The starting design is a nanobody modelled against a copper-binding protein MbnP-like domain-containing protein from unclassified Flavobacteriales.

Target sequence, possibly a single domain: MKYFFALFIFFTFFNSCDTEDKIKISLEFRHFIDEENLELNSLIYTNSSQETYSIQRLLYVVSDIKFHCENGETVSLPKYHFVNLDNLDSSILENISLPSFCTSISFTFGFSGAENSSNLYLNESDNFHNLMFWPDIIGGGYHYLKLEGKYYNSNQEEQFYNTHTGSLNGIDYSFDYEFIINETNFSTVYVDLNINNFYNNPIYSFEEYGSGIMQNEAAQQNIFNNLNDVFSIETN

Starting nanobody: QVQLQESGGGLVQAGGSLRLSCVASGRISSDAILVWFRQAPGKERKFVAAILGGKPYYAESVKGRFTISRDNAKNTVHLQMNSLKPEDTAVYYCHSEGQYPGGDYWGKGTQVTVSS

Computed backbone of the complex, before any changes:
Amino acid sequence: MKYFFALFIFFTFFNSCDTEDKIKISLEFRHFIDEENLELNSLIYTNSSQETYSIQRLLYVVSDIKFHCENGETVSLPKYHFVNLDNLDSSILENISLPSFCTSISFTFGFSGAENSSNLYLNESDNFHNLMFWPDIIGGGYHYLKLEGKYYNSNQEEQFYNTHTGSLNGIDYSFDYEFIINETNFSTVYVDLNINNFYNNPIYSFEEYGSGIMQNEAAQQNIFNNLNDVFSIETN
Amino acid sequence: QVQLQESGGGLVQAGGSLRLSCVASGRISSDAILVWFRQAPGKERKFVAAILGGKPYYAESVKGRFTISRDNAKNTVHLQMNSLKPEDTAVYYCHSEGQYPGGDYWGKGTQVTVSS
């Protein structure tokens, strides 16, 4: 009697295990200036203020990465993902296991509210804390963005710009995204960043704000107001 | 690129003083955030002092003993360290946030050793 139930259970479990598949996907962050691929250190891009500029350095963080799947299932990734273009491996997360029917992806640019706490990631092996801390004296927590380069001013002189963003004076300048996944069979989700959109709608001027904006609430607010369309997704 | 170079470390007896300097290779804007960190052997890097728009800020452990200042004419930041204690022994790093591309990279630092 015990062996008859064991044989039936084994046959049933074997069939169930064979029909439950998860897919393996990659999440890849790609970087553009409007319709063009990013080329570092080239003074060739134009913002909406008609300032010619280059990108020399790009570091940013996304957090709370979730895939929303059928039957209310949610797949959450690690606490954050740090993109640093000095390290090409930082643009790709591989071997993400999903159910076969995920309908959207969501994430936060930066860290939301109380989740943006000083020293929270002090011991992370990717050097995130040392590169991205936001000084306590201006709000604490972490930078969302370090976007740095040169531009030509109104006198055609080369100047630096440093678009460093974070929770200036404790204001939550993070931004939440959700994107629909229209495909049911894919191997990669591309997260596409159009860098020029940090500086468009509303208009942003490097010359108006100067070389550093970490203490400039108007500049921080201008970048925040531009965030709606900086990211998009594609699938392959 | 603006680079930052630390100097002025050395060996000193407890109760003594040292003055650290951090020299920038180019002009430092008046709204730059300039920071001193330190790292004791086998420990994490810790905030020591910052100067922001002329206002100094200090870690609790150094308040009243350390003074951060800047000399805009020389593109230099100073850390005057008085009443030194053995627990102040560390490599001291100078650092800039949001002023120049790469100003937040860690240099070699300058060693401070306080003997009892």

Numbering runs sequentially along each chain, without an antibody scheme. The binder's CDR3 lies against target strands, with Glu97 and Asp104 pairing with target Lys146. CDR1 meets target Pro135 and Met214, CDR2 covers target Ile137 and Ile138, and the framework reaches target Asn130 and Phe133. All complexes here are computed, so the binding outcomes are predictions, not measurements.

Each nanobody mutant is compared with the reference, the best design so far.

What does Y57S/E97D/Y100E do? In CDR2, Tyr57 rests on target Ile137. In CDR3, Glu97 contacts target Phe133 and Lys146, and Tyr100 lies against target Phe160.

Prediction: The modelled interface improves greatly, and this mutant becomes the reference. Ser57 still meets Ile137, Asp97 leaves Phe133 but keeps the Lys146 salt bridge, and Glu100 retains Phe160 while hydrogen-bonding to target Ser211. That added bond may help, though no mutation is isolated.

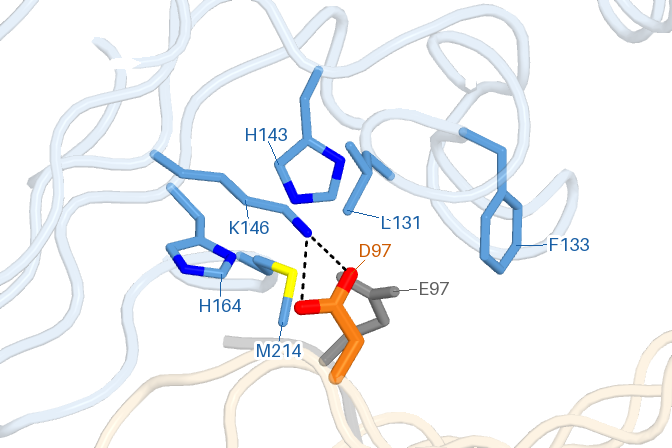
E97D near target Phe133 and Lys146, with the old side chain gray, the new one orange and target residues blue. Throughout, dashed lines are the polar contacts of just the one model drawn; only those that persist from model to model count as bonds in the text.

How does V35I/S57W/D104Y fare? Val35 in CDR1 touches target Phe133, Ser57 meets target Ile137, and Asp104 in CDR3 rests on target Leu131.

Prediction: Binding is far less likely, by the model, which finds no reliable placement. All three side chains grow, so crowding is possible, but there are no contacts to confirm it.

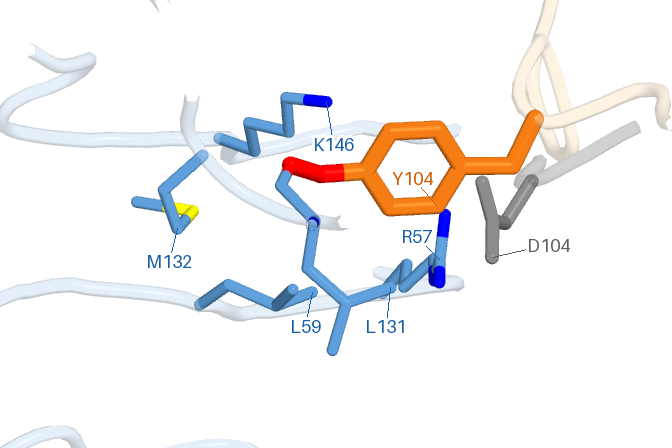
D104Y beside target Arg57, Leu131 and Lys146.

What follows from I33L/S57L/G102L? Ile33 in CDR1 sits against target Pro135 and Met214, and Ser57 against target Ile137. Gly102 in CDR3 grazes target Arg57, Glu148 and Asn162.

Prediction: The modelled interface deteriorates sharply. Leu33 trades Met214 for target Phe133. Leu102 reaches target Phe160, which binder Pro101 releases, and Glu100 loses target Ser211. A bulky replacement for glycine may displace the loop.

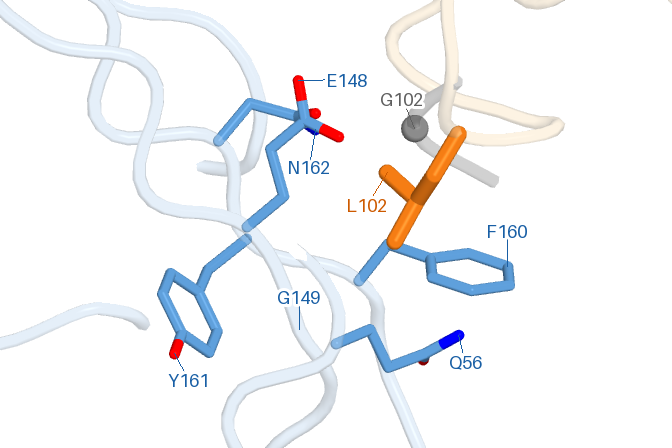
G102L among target Gln56, Glu148 and Phe160.

How does G53R/E100Y/P101L compare? Gly53 in CDR2 brushes target Gln215. Glu100 and Pro101 share target Phe160, and Glu100 also bonds to target Ser211.

Prediction: By the model, this mutant is much less likely to bind. Arg53 gains a hydrogen bond to Gln215, but Tyr100 and Leu101 only skim Phe160, and the Ser211 bond disappears. Loop fit probably matters more here than added hydrophobic surface.

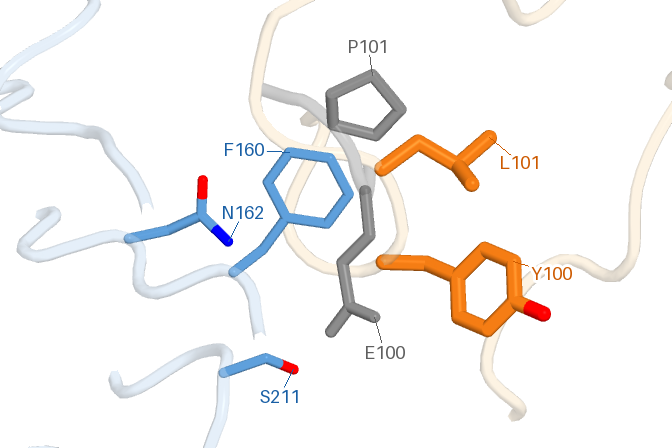
E100Y/P101L with target Phe160, Asn162 and Ser211.

What happens with D97N/E100G/G103V, all in CDR3? Asp97 pairs with target Lys146, Glu100 holds target Phe160 and Ser211, and the Gly103 backbone bonds to target Glu148.

Prediction: The modelled interface suffers a large decline. Neutral Asn97 gives up the salt bridge for target Phe133 and the backbone of target Asn130, while Gly100 and Val103 make little or no contact. Any of these lost polar links could be responsible.

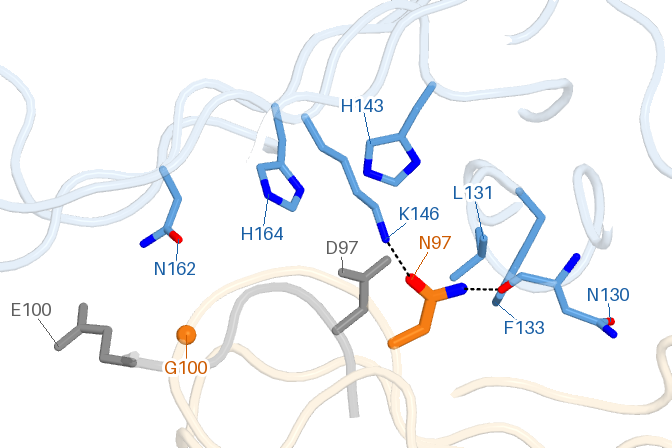
D97N/E100G with target Asn130, Lys146 and Asn162.

Where does D31G/P56I/G102R lead? All three original contacts are faint: Asp31 in CDR1 with target Gly212 and Met214, Pro56 in CDR2 with target Ile137, and Gly102 with target Arg57, Glu148 and Asn162.

Prediction: The model makes binding far less likely. Arg102 sits near the positive Arg57, and backbone bonds to Asn162 and Glu148 vanish. Repulsion, bulk or both may push CDR3 off the strands.

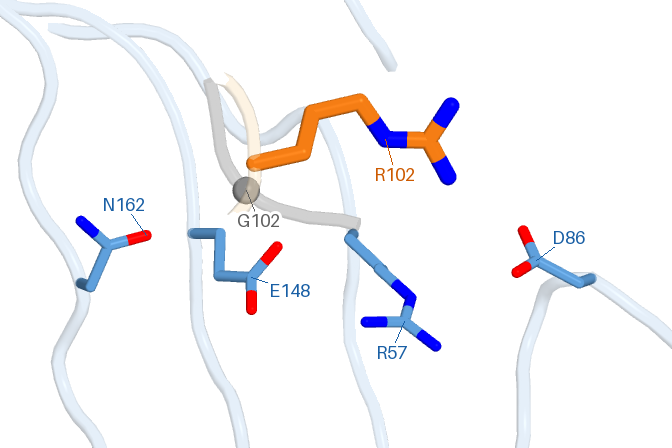
G102R near target Arg57, Glu148 and Asn162.

What is the effect of Q99F/G102N/G103Y? In CDR3, the Gln99 and Gly103 backbones bond to target Asn162 and Glu148 respectively, and Gly102 lightly touches both.

Prediction: The mutant is much less likely to bind in the model, and its position is uncertain. Contacts cannot explain the result, though the loop may need its two small, flexible glycines.

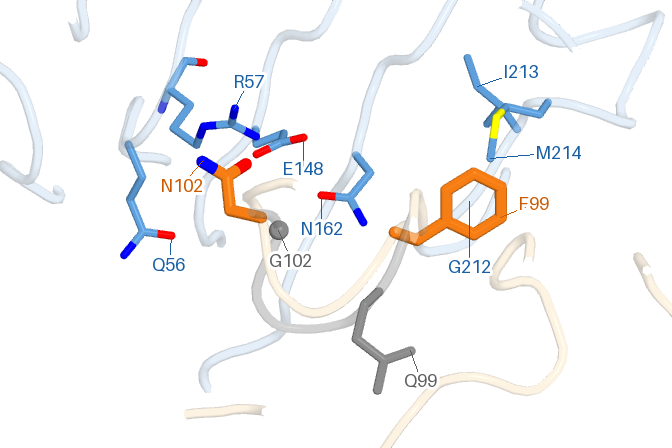
Q99F/G102N laid onto the reference pose, near target Arg57, Glu148 and Asn162.

How does the interface respond to P56T/S57Y/Q99G? Pro56 grazes target Ile137, Ser57 rests on it, and the Gln99 backbone bonds to target Asn162.

Prediction: It deteriorates greatly in the model. Tyr57 and Gly99 preserve their positions' contacts, yet Ile33 loses target Met214 and Glu100 loses target Ser211. The larger residue at 57 might shift the binder, but the local contacts do not settle the cause.

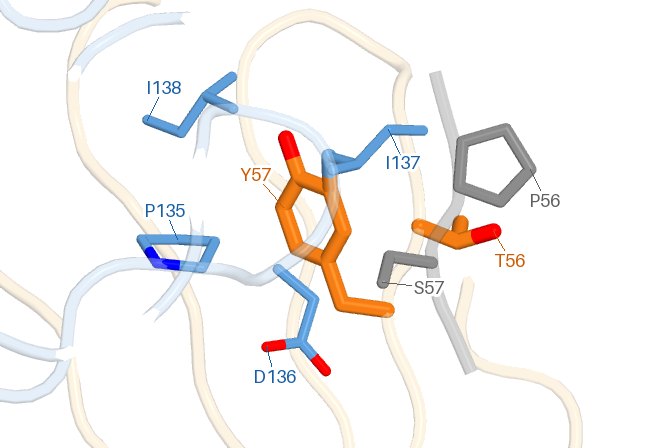
P56T/S57Y beside target Pro135, Ile137 and Ile138.

What comes of D31N/L52N/S57D? Asp31 skims target Gly212 and Met214. Leu52 in CDR2 nestles against target Ile137, Ile138 and Gln215, with Ser57 also on Ile137.

Prediction: Modelled binding becomes far less likely. Both asparagines hydrogen-bond to Gln215, but the binder shifts, position 52 leaves Ile138, and Asp97 loses its bridge to target Lys146. Polar groups seem poor substitutes for leucine beside two isoleucines.

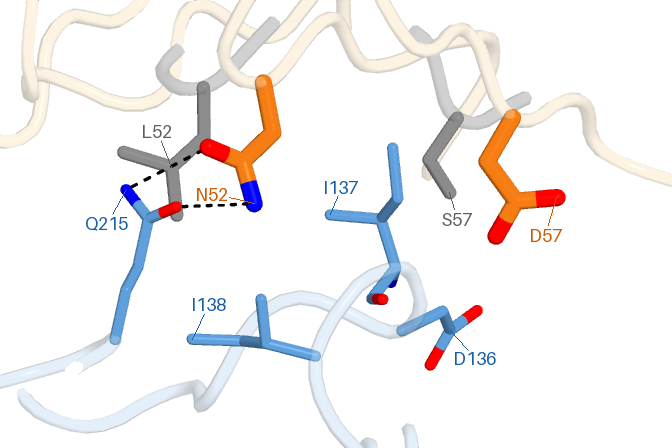
L52N/S57D with target Ile137, Ile138 and Gln215.

What about G53L/S57A/G98L? Gly53 brushes target Gln215, Ser57 meets target Ile137, and the backbone of Gly98 in CDR3 bonds to target Asn162.

Prediction: The computed chance of binding falls steeply, and no dependable complex emerges. Leucine may not fit where the backbone approaches the strand, although this remains a guess.

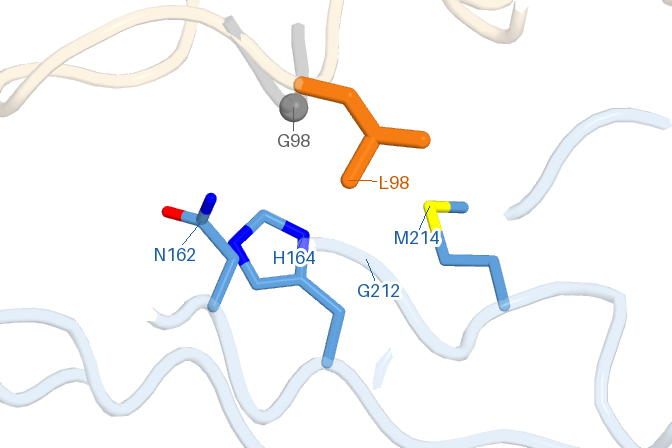
G98L near target Asn162, His164 and Met214.

How does D31F/I33L/P56T turn out? Asp31 hardly reaches target Gly212 and Met214, Ile33 lies on target Pro135 and Met214, and Pro56 grazes target Ile137.

Prediction: This mutant is more likely to bind, by the model, and becomes the reference. Phe31 settles against target Ser211 and Gly212, Leu33 keeps both partners, and Thr56 stays peripheral. The aromatic ring's added packing is a plausible cause, though untested alone. I33L and P56T also appeared in losing mutants, so a group's result does not judge each member.

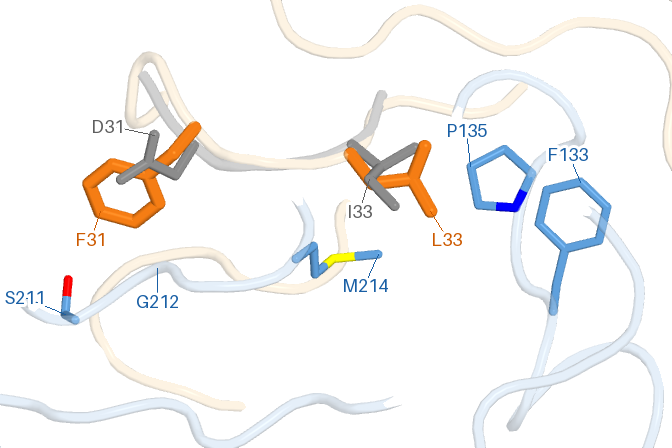
D31F/I33L with target Pro135, Ser211, Gly212 and Met214.

What does S30E/I51M/Q99G change? Ser30 in CDR1 has no lasting target contact, Ile51 in CDR2 skims target Ile137, and Gln99 bonds through its backbone to target Asn162.

Prediction: The modelled interface improves, and all three mutations enter the reference. Contacts at these positions are unchanged and do not explain the gain. Gly99 does illustrate that a backbone bond can survive removal of the side chain.

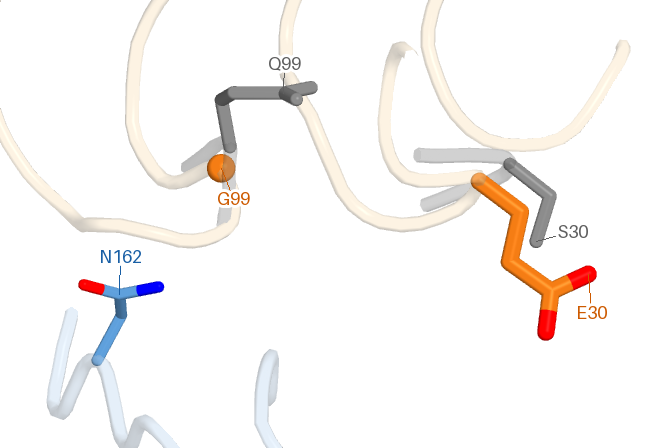
S30E/Q99G, shown with target Asn162.

How does S29N/K55R/D97L perform? Ser29 in CDR1 brushes target Ser211, and Lys55 in CDR2 lies on target Ile137. Asp97 pairs with target Lys146 while sitting near negative target Glu148.

Prediction: Binding is much less likely, according to the model. Asn29 bonds to Ser211 and Arg55 to the Ile137 backbone, but Leu97 exchanges the salt bridge for contact with target His164. Binder Gly98 and Glu100 also lose hydrogen bonds. The acid at 97 appears useful despite its like-charged neighbour.

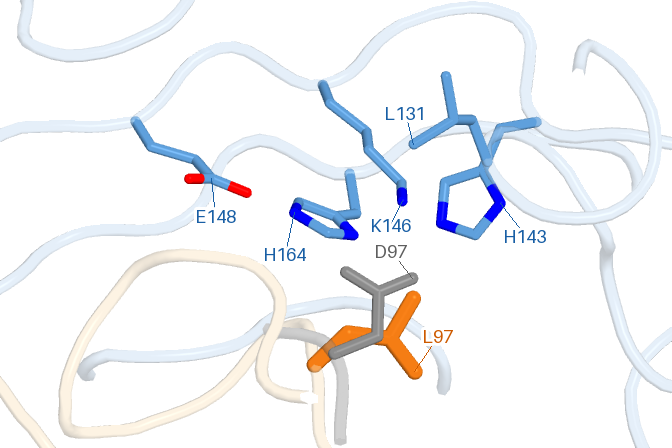
D97L among target Lys146, Glu148 and His164.

What results from A50V/G53V/G99T? Ala50 in CDR2 lightly touches target Phe133, Pro135 and Ile137, Gly53 grazes target Gln215, and the Gly99 backbone bonds to target Asn162.

Prediction: A large deterioration appears in the modelled interface. Val50 presses on Ile137 and Thr99 keeps the backbone bond, but framework Glu44 and Phe47 lose target Asn123 and Phe133 respectively. The added branched side chains may tilt the framework away.

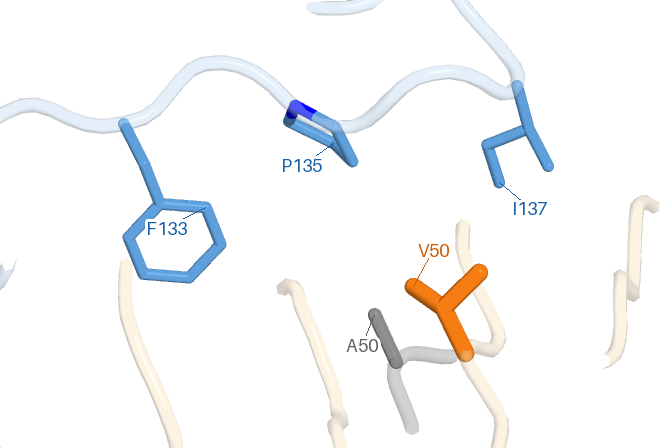
A50V beside target Phe133, Pro135 and Ile137.

Which way does K55I/D97A/P101L go? Lys55 contacts target Ile137, Asp97 bridges to target Lys146, and Pro101 rests on target Phe160.

Prediction: The model finds it far less likely to bind. Ile55 and Leu101 retain their partners, but Ala97 cannot form the salt bridge, and Glu100 leaves target Ser211. As with asparagine and leucine at 97, the missing charge is a likely contributor.

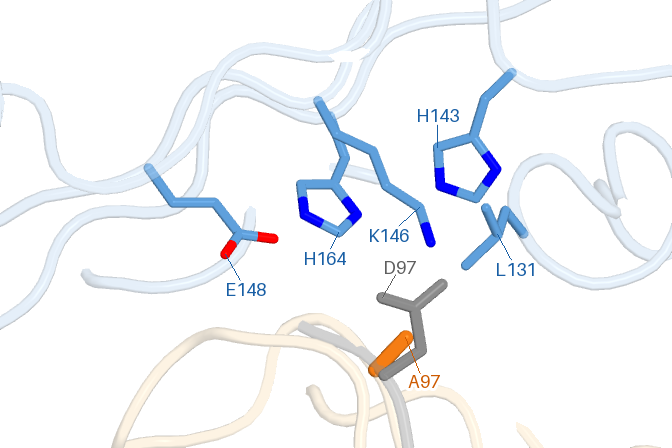
D97A near target Lys146 and His164.

What does L33F/K55R/G103Y bring? Leu33 sits on target Pro135 and Met214, Lys55 meets target Ile137, and the Gly103 backbone bonds to target Glu148.

Prediction: The modelled interface deteriorates severely. Arg55 again bonds to the Ile137 backbone, but Phe33 swaps Met214 for target Phe133, Tyr103 loses the Glu148 bond, and Glu100 loses target Ser211. Either new ring may be too large for its site.

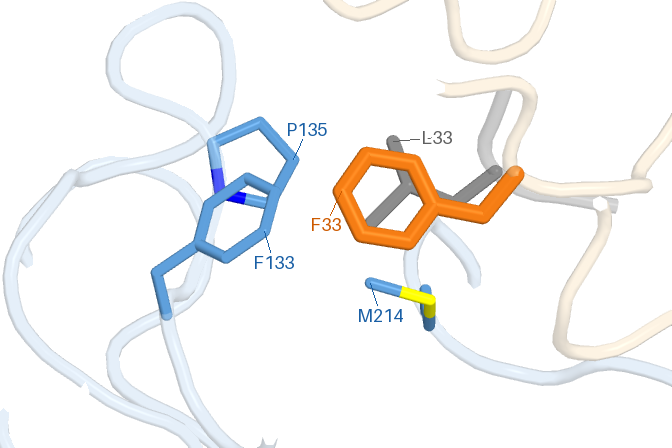
L33F with target Phe133, Pro135 and Met214.

How does M51I/T56I/E100W compare? Met51 and Thr56 only brush target Ile137, while Glu100 lies against target Phe160 and bonds to target Ser211.

Prediction: By the model, binding is far less likely. Trp100 only skims target Asn162 and Ser211, and Gly98 loses its backbone bond to Asn162. Like tyrosine and glycine, tryptophan seems unable to reproduce glutamate's combination of packing and hydrogen bonding.

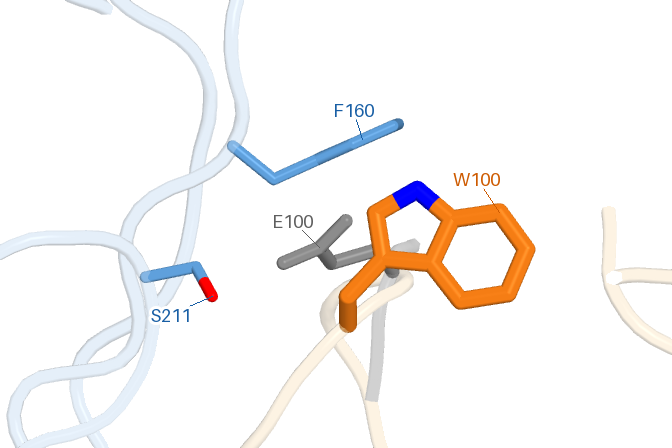
E100W beside target Phe160 and Ser211.

The best design overall carries S30E/D31F/I33L/I51M/P56T/Y57S/E97D/Q99G/Y100E. Its interface is confidently modelled, and it is predicted to be far more likely to bind than the starting design.

Final nanobody: QVQLQESGGGLVQAGGSLRLSCVASGRISEFALLVWFRQAPGKERKFVAAMLGGKTSYAESVKGRFTISRDNAKNTVHLQMNSLKPEDTAVYYCHSDGGEPGGDYWGKGTQVTVSS

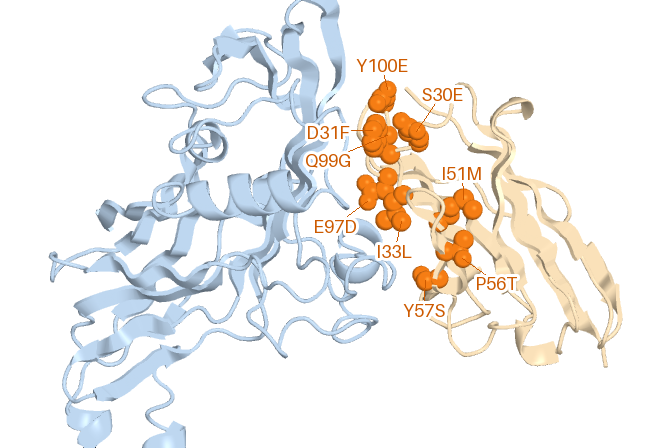
The final complex, with the target pale blue, the binder pale orange and side chains that differ from the start as orange spheres.

For this target, the predictions favor an acidic, glycine-rich CDR3, although each position's role is inferred from grouped mutations. Asp97 pairs with target Lys146, and Asp104 with target Arg57 and Lys146. Glu100 bonds to target Ser211 and joins Pro101 on target Phe160. Glycines at 98, 99 and 103 supply backbone bonds to target Asn162 and Glu148.

Around that loop, the predictions favor fitted hydrophobic contacts: Phe31 on target Gly212, an aliphatic residue at 33 on target Pro135 and Met214, Leu52 on target Ile138, and Val35, Phe37 and Phe47 around target Phe133. A small serine at 57 suffices beside target Ile137. They disfavor mutants that neutralize 97, replace Glu100, make 52 polar, enlarge the glycines at 53, 98, 102 or 103, or bring positive charge near target Arg57.